Designing a minibinder against Protein aau3

An arginine flanked by glycines, in a loop of Protein aau3, is the most distinctive residue of this target site. Next to it lie short stretches of strand and a helical surface that mixes hydrophobic and charged side chains. We begin with a 75-residue minibinder. All structures and binding outcomes here are computed, and none is measured.

Target sequence: MRLTKQTNYAVRMLMYCAANGEKLSRIPEIARAYGVSELFLFKILQPLTRAGLVETVRGRNGGVRLPRPASEITLFDVVKVTEDSFAMAECFEAGEIDCPLVDSCGLNAALRKALNAFFEVLQGYTIDDLVKARPQINFLLGLEEPVRPQTSAA

Starting binder: GESELERYERYVNLIIDEMKNNPDFSKEEKKFFDEVILAYGPIFWSDEDEEDTEEYKKAKKIVEKGIEKIEKRLQ

The two are predicted to dock like this:
């Protein structure tokens, strides 16, 4: 099982917004910070907006921001929106299962337990946790430009 | 009713969804619709008083072409 590039950058987009505080974040700036295309971020933005995980404000002074505190948005909240499927085996898929073990399949039960444990771990991390775990994130993302080049040697 | 901007947003979302869910888009079609999605950026970032700018008008033409093509594709 592999989480998609879309999920990875959806989380990074929310981390950028969290690190930018109360300021609106613009897609071109996020794209530059992470070295990805604006097109890619626009495509990710759509499911996040639909799910209420990002808020958009239009216009020349607009941008994107978190709709609530980063401490209230879990990694699971993002992953369940940005991943299409977590079917680890054919028998997880919808419809009738043509398997002689369908009524009491031990493999299916074990895989569902593993998937639930994976989800439980993701529920234990907020966007705020991820931002706080990275020292100097504002400098790494270029969010404190006026402080770095103009006011100090630090 | 639906405003022009709401209509554009709806169709850009439709294009994104169709390209994601339908594997039959050619490279040429993907390139065309990617340009449509990007043209929505100048529209999204503009205020109402900027709708007369050449940048906005150019972006609007590209988005309108995209709407026409996606509608024909889905018939």
């Amino acid at each position: 099982m592999r989480l998609t590039k879309q999920t990875n950058y959806a989380v990074r987009m929310l981390m950028y917004c969290a690190a930018n505080g109360e300021k609106l974040s613009r897609i071109p700036e996020i794209a530059r910070a992470y070295g990805v295309s604006e097109l890619f971020l626009f495509k990710i933005l759509q499911p996040l907006t639909r799910a209420g995980l990002v808020e958009t404000v239009r216009g020349r002074n607009g941008g994107v921001r978190l709709p609530r505190p980063a401490s209230e948005i879990t990694l699971f909240d993002v992953v369940k929106v940005t991943e299409d499927s977590f079917a680890m085996a054919e028998c997880f898929e919808a419809g009738e299962i043509d398997c002689p073990l369908v009524d009491s399949c031990g493999l299916n039960a074990a895989l569902r337990k593993a998937l639930n444990a994976f989800f439980e771990v993701l529920q234990g991390y907020t966007i705020d946790d991820l931002v706080k775990a990275r020292p100097q994130i504002n400098f790494l993302l270029g969010l404190e430009e006026p402080v770095r080049p103009q006011t100090s040697a630090a | 009713g639906e405003s022009e901007l709401e209509r554009y947003e709806r169709y850009v979302n439709l294009i994104i969804d169709e390209m994601k869910n339908n594997p039959d888009f050619s490279k040429e079609e993907k390139k065309f619709f990617d340009e449509v999605i990007l043209a929505y950026g100048p529209i999204f970032w503009s205020d109402e008083d900027e709708e007369d700018t050449e940048e906005y008008k150019k972006a609007k033409k590209i988005v309108e072409k995209g709407i026409e093509k996606i509608e024909k594709r889905l018939q």

In the starting model, the binder's loop residues D47, D49 and E50 form salt bridges with that arginine, target R60. On binder helix 2, F44 and W45 make backbone hydrogen bonds with target G59 and R60, respectively, while binder helix 1 reaches target K43, Q46 and R50. Each candidate is made from the best design so far, called the parent. Target residues are labelled as such, and all others belong to the binder.

I16V with D47N: predicted binding deteriorates sharply versus the parent. I16, in helix 1, rests against target K43 and Q46, and D47 pairs with target R60. Valine is shorter and asparagine is uncharged, so either could weaken the interface. The candidate cannot be placed reliably on the target, which leaves its contacts unknown.

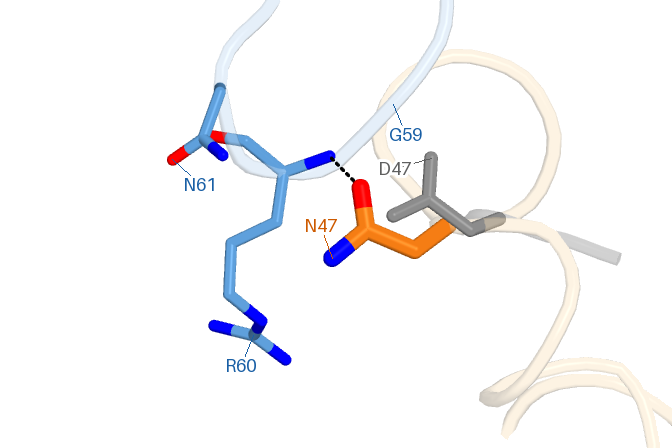
D47N beside target G59, R60 and N61, with the old side chain gray, the new one orange and target residues blue. Dashes in these pictures mark polar contacts in a single prediction; the discussion ignores those that don't recur across predictions.

Our model suggests that F44Y with E50D greatly hinders recognition, and it finds no dependable binding arrangement. The parent's F44 lies against target T56, V57 and R58, where an added hydroxyl may fit poorly. Aspartate keeps the charge of E50 but has less reach toward target R60.

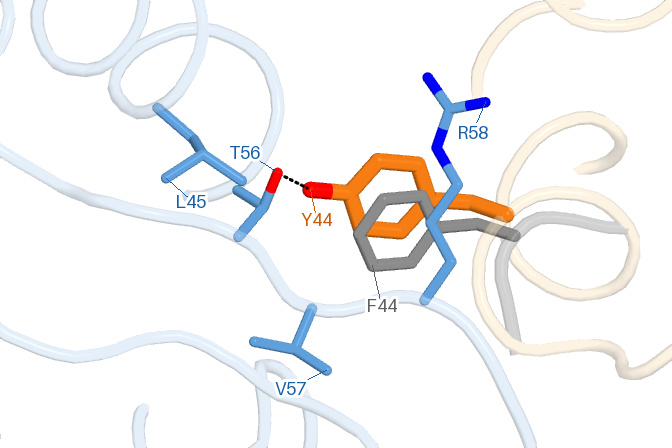
F44Y with target L45, T56, V57 and R58.

In the Y40W and F44V candidate, predicted recognition is better, and it becomes the parent. V44 keeps the contact with target R58 and the backbone bond to target G59, but gives up target T56 and V57. Position 40, also in helix 2, trades a glancing contact with target R58 for one with target Q46. Meanwhile I37, L38 and W45 gain contact with target F42, and W45 leaves target R26. Better burial of the target's phenylalanine may explain the gain, though neither substitution can be credited alone.

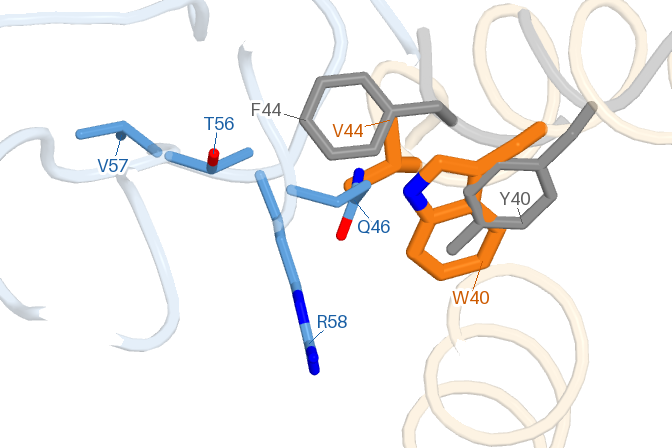
F44V and Y40W with target Q46, T56, V57 and R58.

Now L38W with W45M versus the parent: the candidate is predicted to bind far more weakly, and its placement is uncertain. L38 sits against target E38, L39 and F42, where tryptophan may be too bulky. Methionine lacks the ring that W45 spreads over target I27, F42, G62 and G63, and its side chain cannot donate a hydrogen bond to the backbone of target V57.

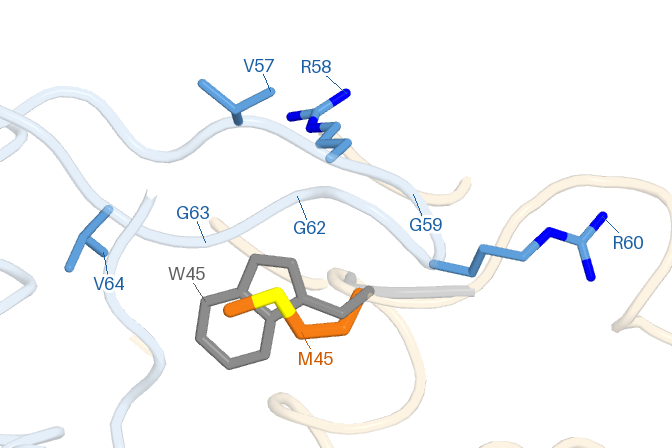
W45M, overlaid on the parent's pose, with target V57 to R60 and G62 to V64.

For N13Y with S46Q, computed affinity shows a steep decline, with no trustworthy model of the complex. N13, in helix 1, lies against target Q46, and a tyrosine could crowd that spot. Loop residue S46 only grazes target G59 and R60, so its contacts offer little explanation.

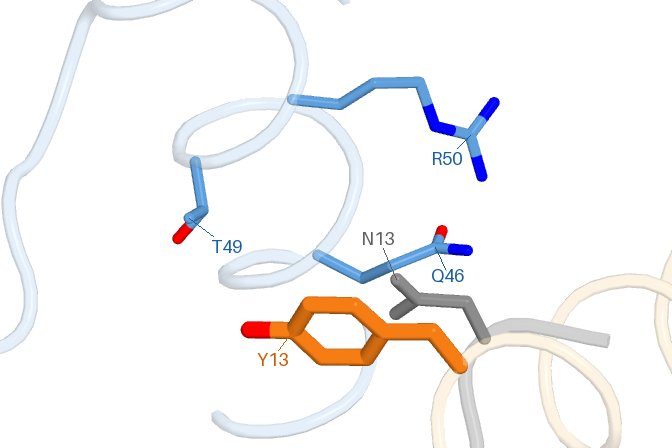
N13Y with target Q46, T49 and R50.

The K20R and L38K candidate is expected to bind much less strongly, and its contacts cannot be assigned. Arginine could in principle preserve the salt bridge from K20 to target D84. Lysine at 38 brings a charge toward the hydrophobic target L39 and F42, a plausible cost even with target E38 nearby.

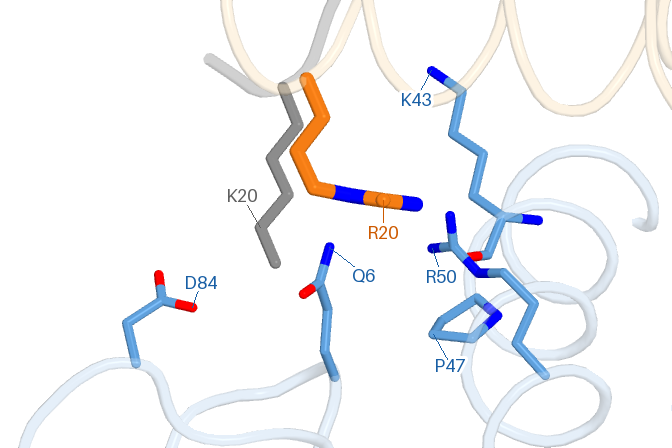
K20R, overlaid on the parent's pose, with target K43, R50 and D84 among its neighbours.

K20N with E50H: modelled binding deteriorates severely, leaving no reliable geometry. Each substitution replaces a charged partner, for target D84 and R60 respectively, with a neutral or mostly neutral side chain. Lost electrostatic attraction is a reasonable inference.

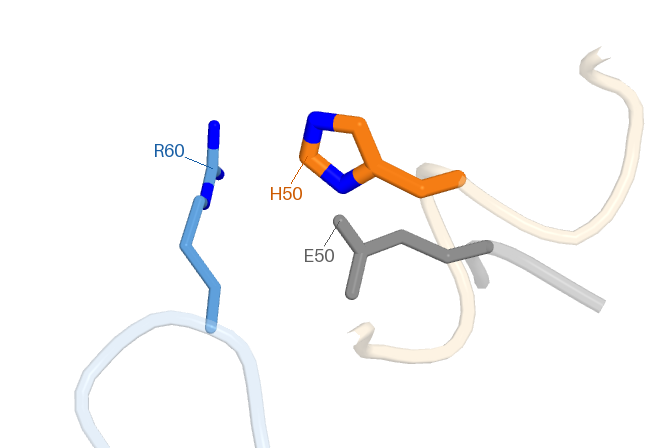
E50H with target R60.

Our model suggests that N13T with D34V strongly hinders recognition, and it cannot settle on a placement. D34, in helix 2, touches target L39 and forms a salt bridge with target K43, which valine cannot do. Both new residues also branch at the beta carbon, a shape that helices tend to disfavor.

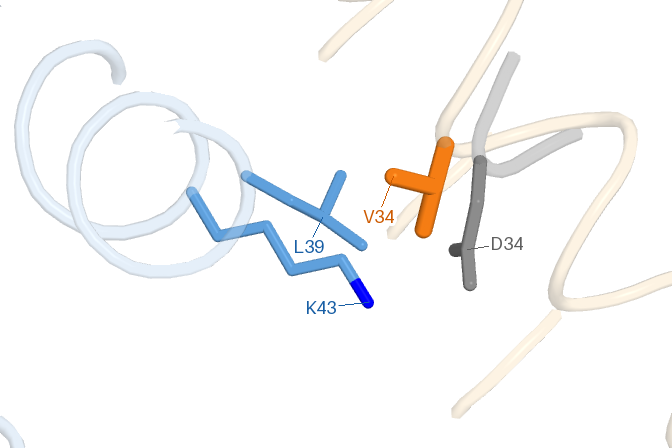
D34V, overlaid on the parent's pose, with target L39 and K43.

In the V44L and W45F candidate, predicted recognition is better, and both substitutions carry forward. The longer L44 reaches target T56 as well as R58. F45 loses tryptophan's contact with target R58 and its hydrogen bond to target V57, yet still covers target I27, F42, T56, G62 and G63. The backbone bonds to the target loop survive. Elsewhere, N13 gains a hydrogen bond with target Q46, while I37 and L38 leave target F42. The new pair may simply share the space better.

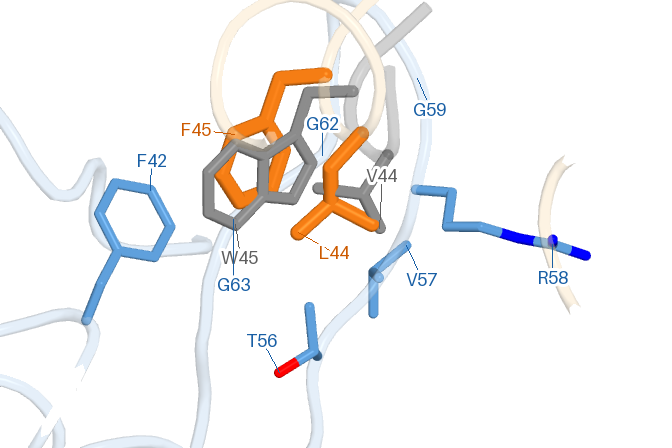
W45F and V44L with target F42, T56 to G59, G62 and G63.

Next, D34Q with F45R versus the parent: predicted binding is far weaker, and no credible complex emerges. Glutamine removes the charge that pairs with target K43. Arginine puts a positive charge where a ring met target I27 and F42, close to the already positive target R60. Either could be costly.

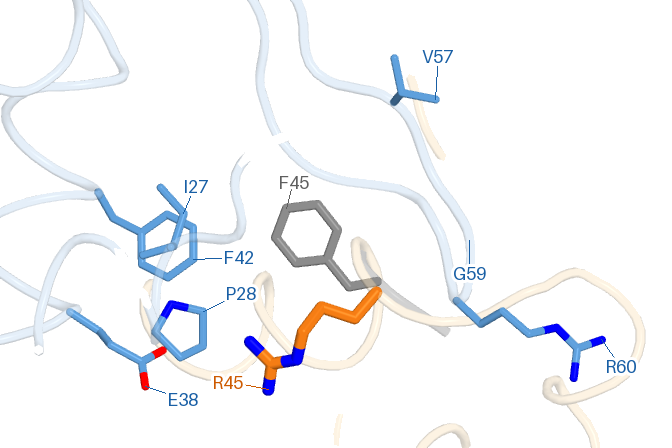
F45R with target residues including I27, E38, F42 and R60.

For W40Y with F45W, computed affinity shows a large decline. W40 has no persistent contact in this parent, and Y40 only brushes target Q46. W45 keeps target I27, G62 and G63 and the backbone bond, but loses target F42 and T56. Both substitutions restore starting residues, now alongside L44, which suggests that the fit of a ring depends on its neighbours.

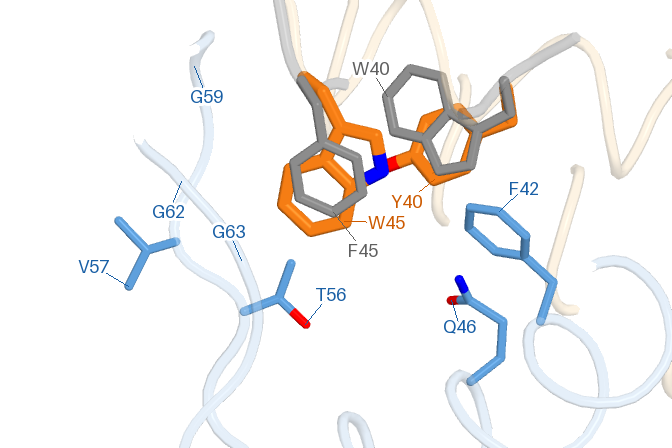
F45W and W40Y with target residues including F42, Q46, T56, G62 and G63.

The M19Q and G41M candidate is expected to bind more strongly, and it becomes the parent. In helix 1, Q19 turns a marginal contact with target K43 into a hydrogen bond. In helix 2, G41 hardly reaches target F42, whereas M41 lies against target E38 and F42. I37 and L44 also gain target F42, although F45 loses it, L38 loses target E38 and L44 loses target T56. A polar partner for the lysine and a flexible hydrophobic chain beside the ring could both contribute.

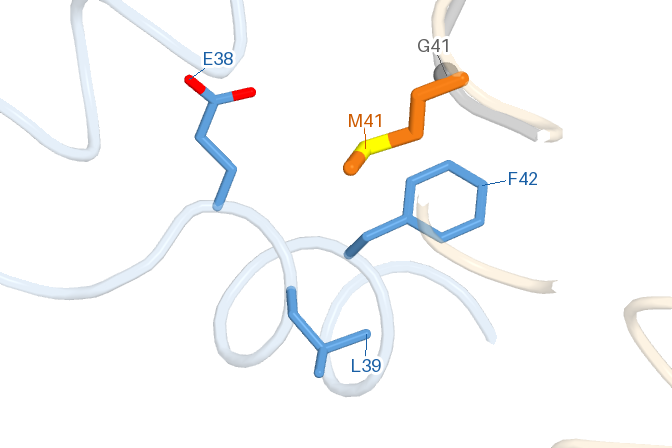
G41M with target E38, L39 and F42.

L5H with L38F: predicted binding deteriorates versus the parent. H5, in helix 1, contacts and hydrogen bonds to target R58, which L5 only skims, but E9 loses its salt bridge to that arginine. F38 meets target L39 as leucine does, and M41 gains target I27. The new contacts may not repay the lost salt bridge.

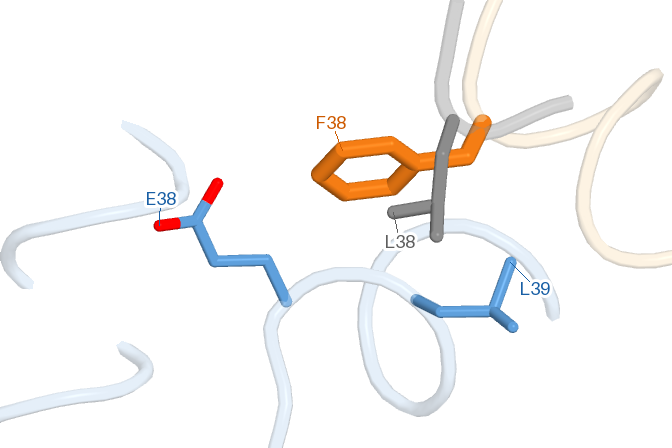
L38F with target E38 and L39.

Our model suggests that S46M with E50Q hinders recognition. Methionine, like serine, stays at the fringe of target G59 and R60. Q50 has only a faint contact with target R60 in place of a salt bridge, so the missing charge is the likelier cause.

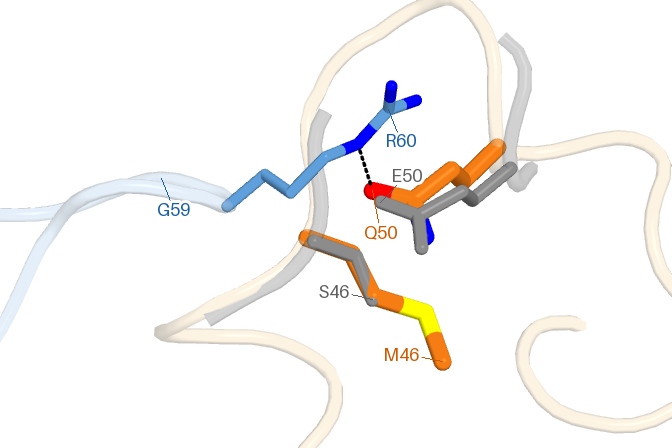
S46M and E50Q with target G59 and R60.

In the N13S and D47E candidate, predicted recognition is poorer. S13 loses the close contact and hydrogen bond with target Q46. E47 touches target G59 and R60 and still bonds to the latter's backbone, but the salt bridge disappears. L44 regains target T56, evidently without making up the difference. Notice that keeping a charge does not guarantee keeping its salt bridge.

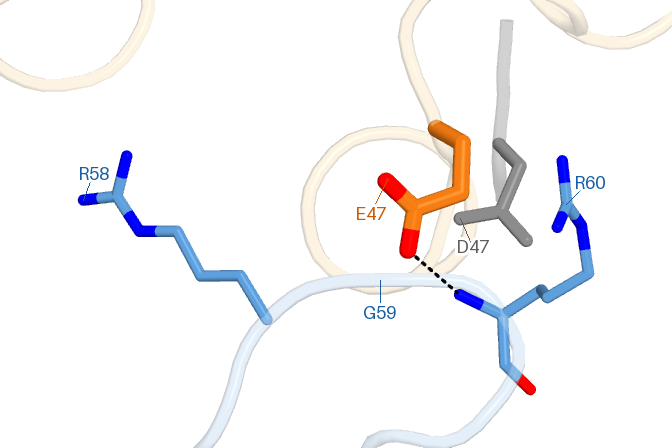
D47E with target R58, G59 and R60.

Take D47G with D49M versus the parent: the candidate is predicted to bind far more weakly. Both positions lose their salt bridges to target R60, with G47 scarcely reaching the target loop and M49 leaning on target G59. F45 regains target F42 but loses its backbone bond to target R60, suggesting that the acidic loop also helps align the backbones.

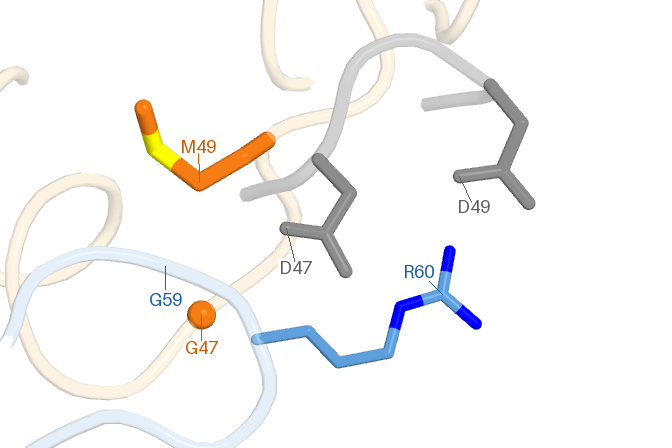
D47G and D49M with target G59 and R60, the parent overlaid on the candidate's pose.

The D17E and D34Y candidate is expected to bind much less strongly, and its position on the target is unresolved. D17 hydrogen bonds to target Q46 and pairs with target R50, a geometry that the longer glutamate may upset. Tyrosine at 34 adds bulk beside target L39 and removes the charge facing target K43.

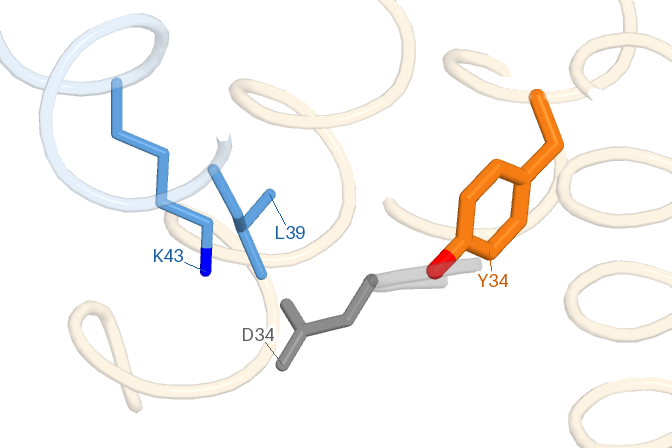
D34Y, overlaid on the parent's pose, with target L39 and K43.

The best design overall is the M19Q and G41M candidate, which also carries Y40W, F44L and W45F relative to the start. Its predicted binding is far better than the starting binder's, and its interface is modelled with confidence.

Final binder: GESELERYERYVNLIIDEQKNNPDFSKEEKKFFDEVILAWMPILFSDEDEEDTEEYKKAKKIVEKGIEKIEKRLQ

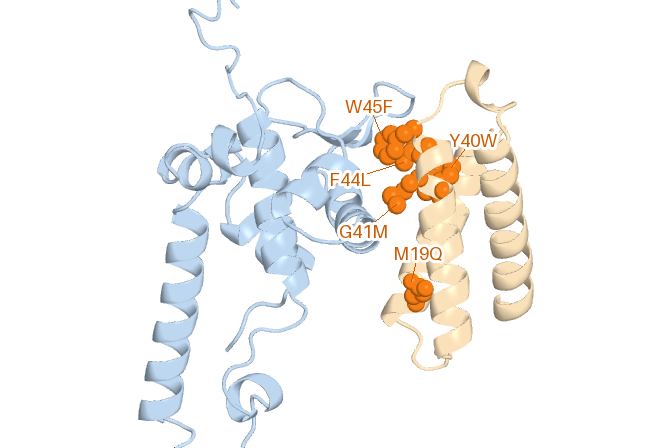
The final complex, with the target pale blue, the binder pale orange and side chains that differ from the start as orange spheres.

What does this target want? Because substitutions come in pairs, the preferences at single positions are inferences. The predictions favor an acidic loop of D47, D49 and E50 around target R60, together with backbone hydrogen bonds from positions 44 and 45 to target G59 and R60. They favor a hydrophobic face on helix 2, where I37, W40, M41 and L44 surround target F42, L38 meets target L39, and the ring of F45 covers target T56, G62 and G63. Around this core they favor matched polar partners: E9 for target R58, N13 and D17 for target Q46, D17 also for target R50, and Q19 and D34 for target K43.

The predictions disfavor candidates that neutralize the acids at 34, 47, 49 or 50, change the length of those at 17, 47 or 50, or replace N13. They likewise argue against a charged or aromatic residue at 38 and against giving up the ring at 45, where phenylalanine is the favored neighbour for L44.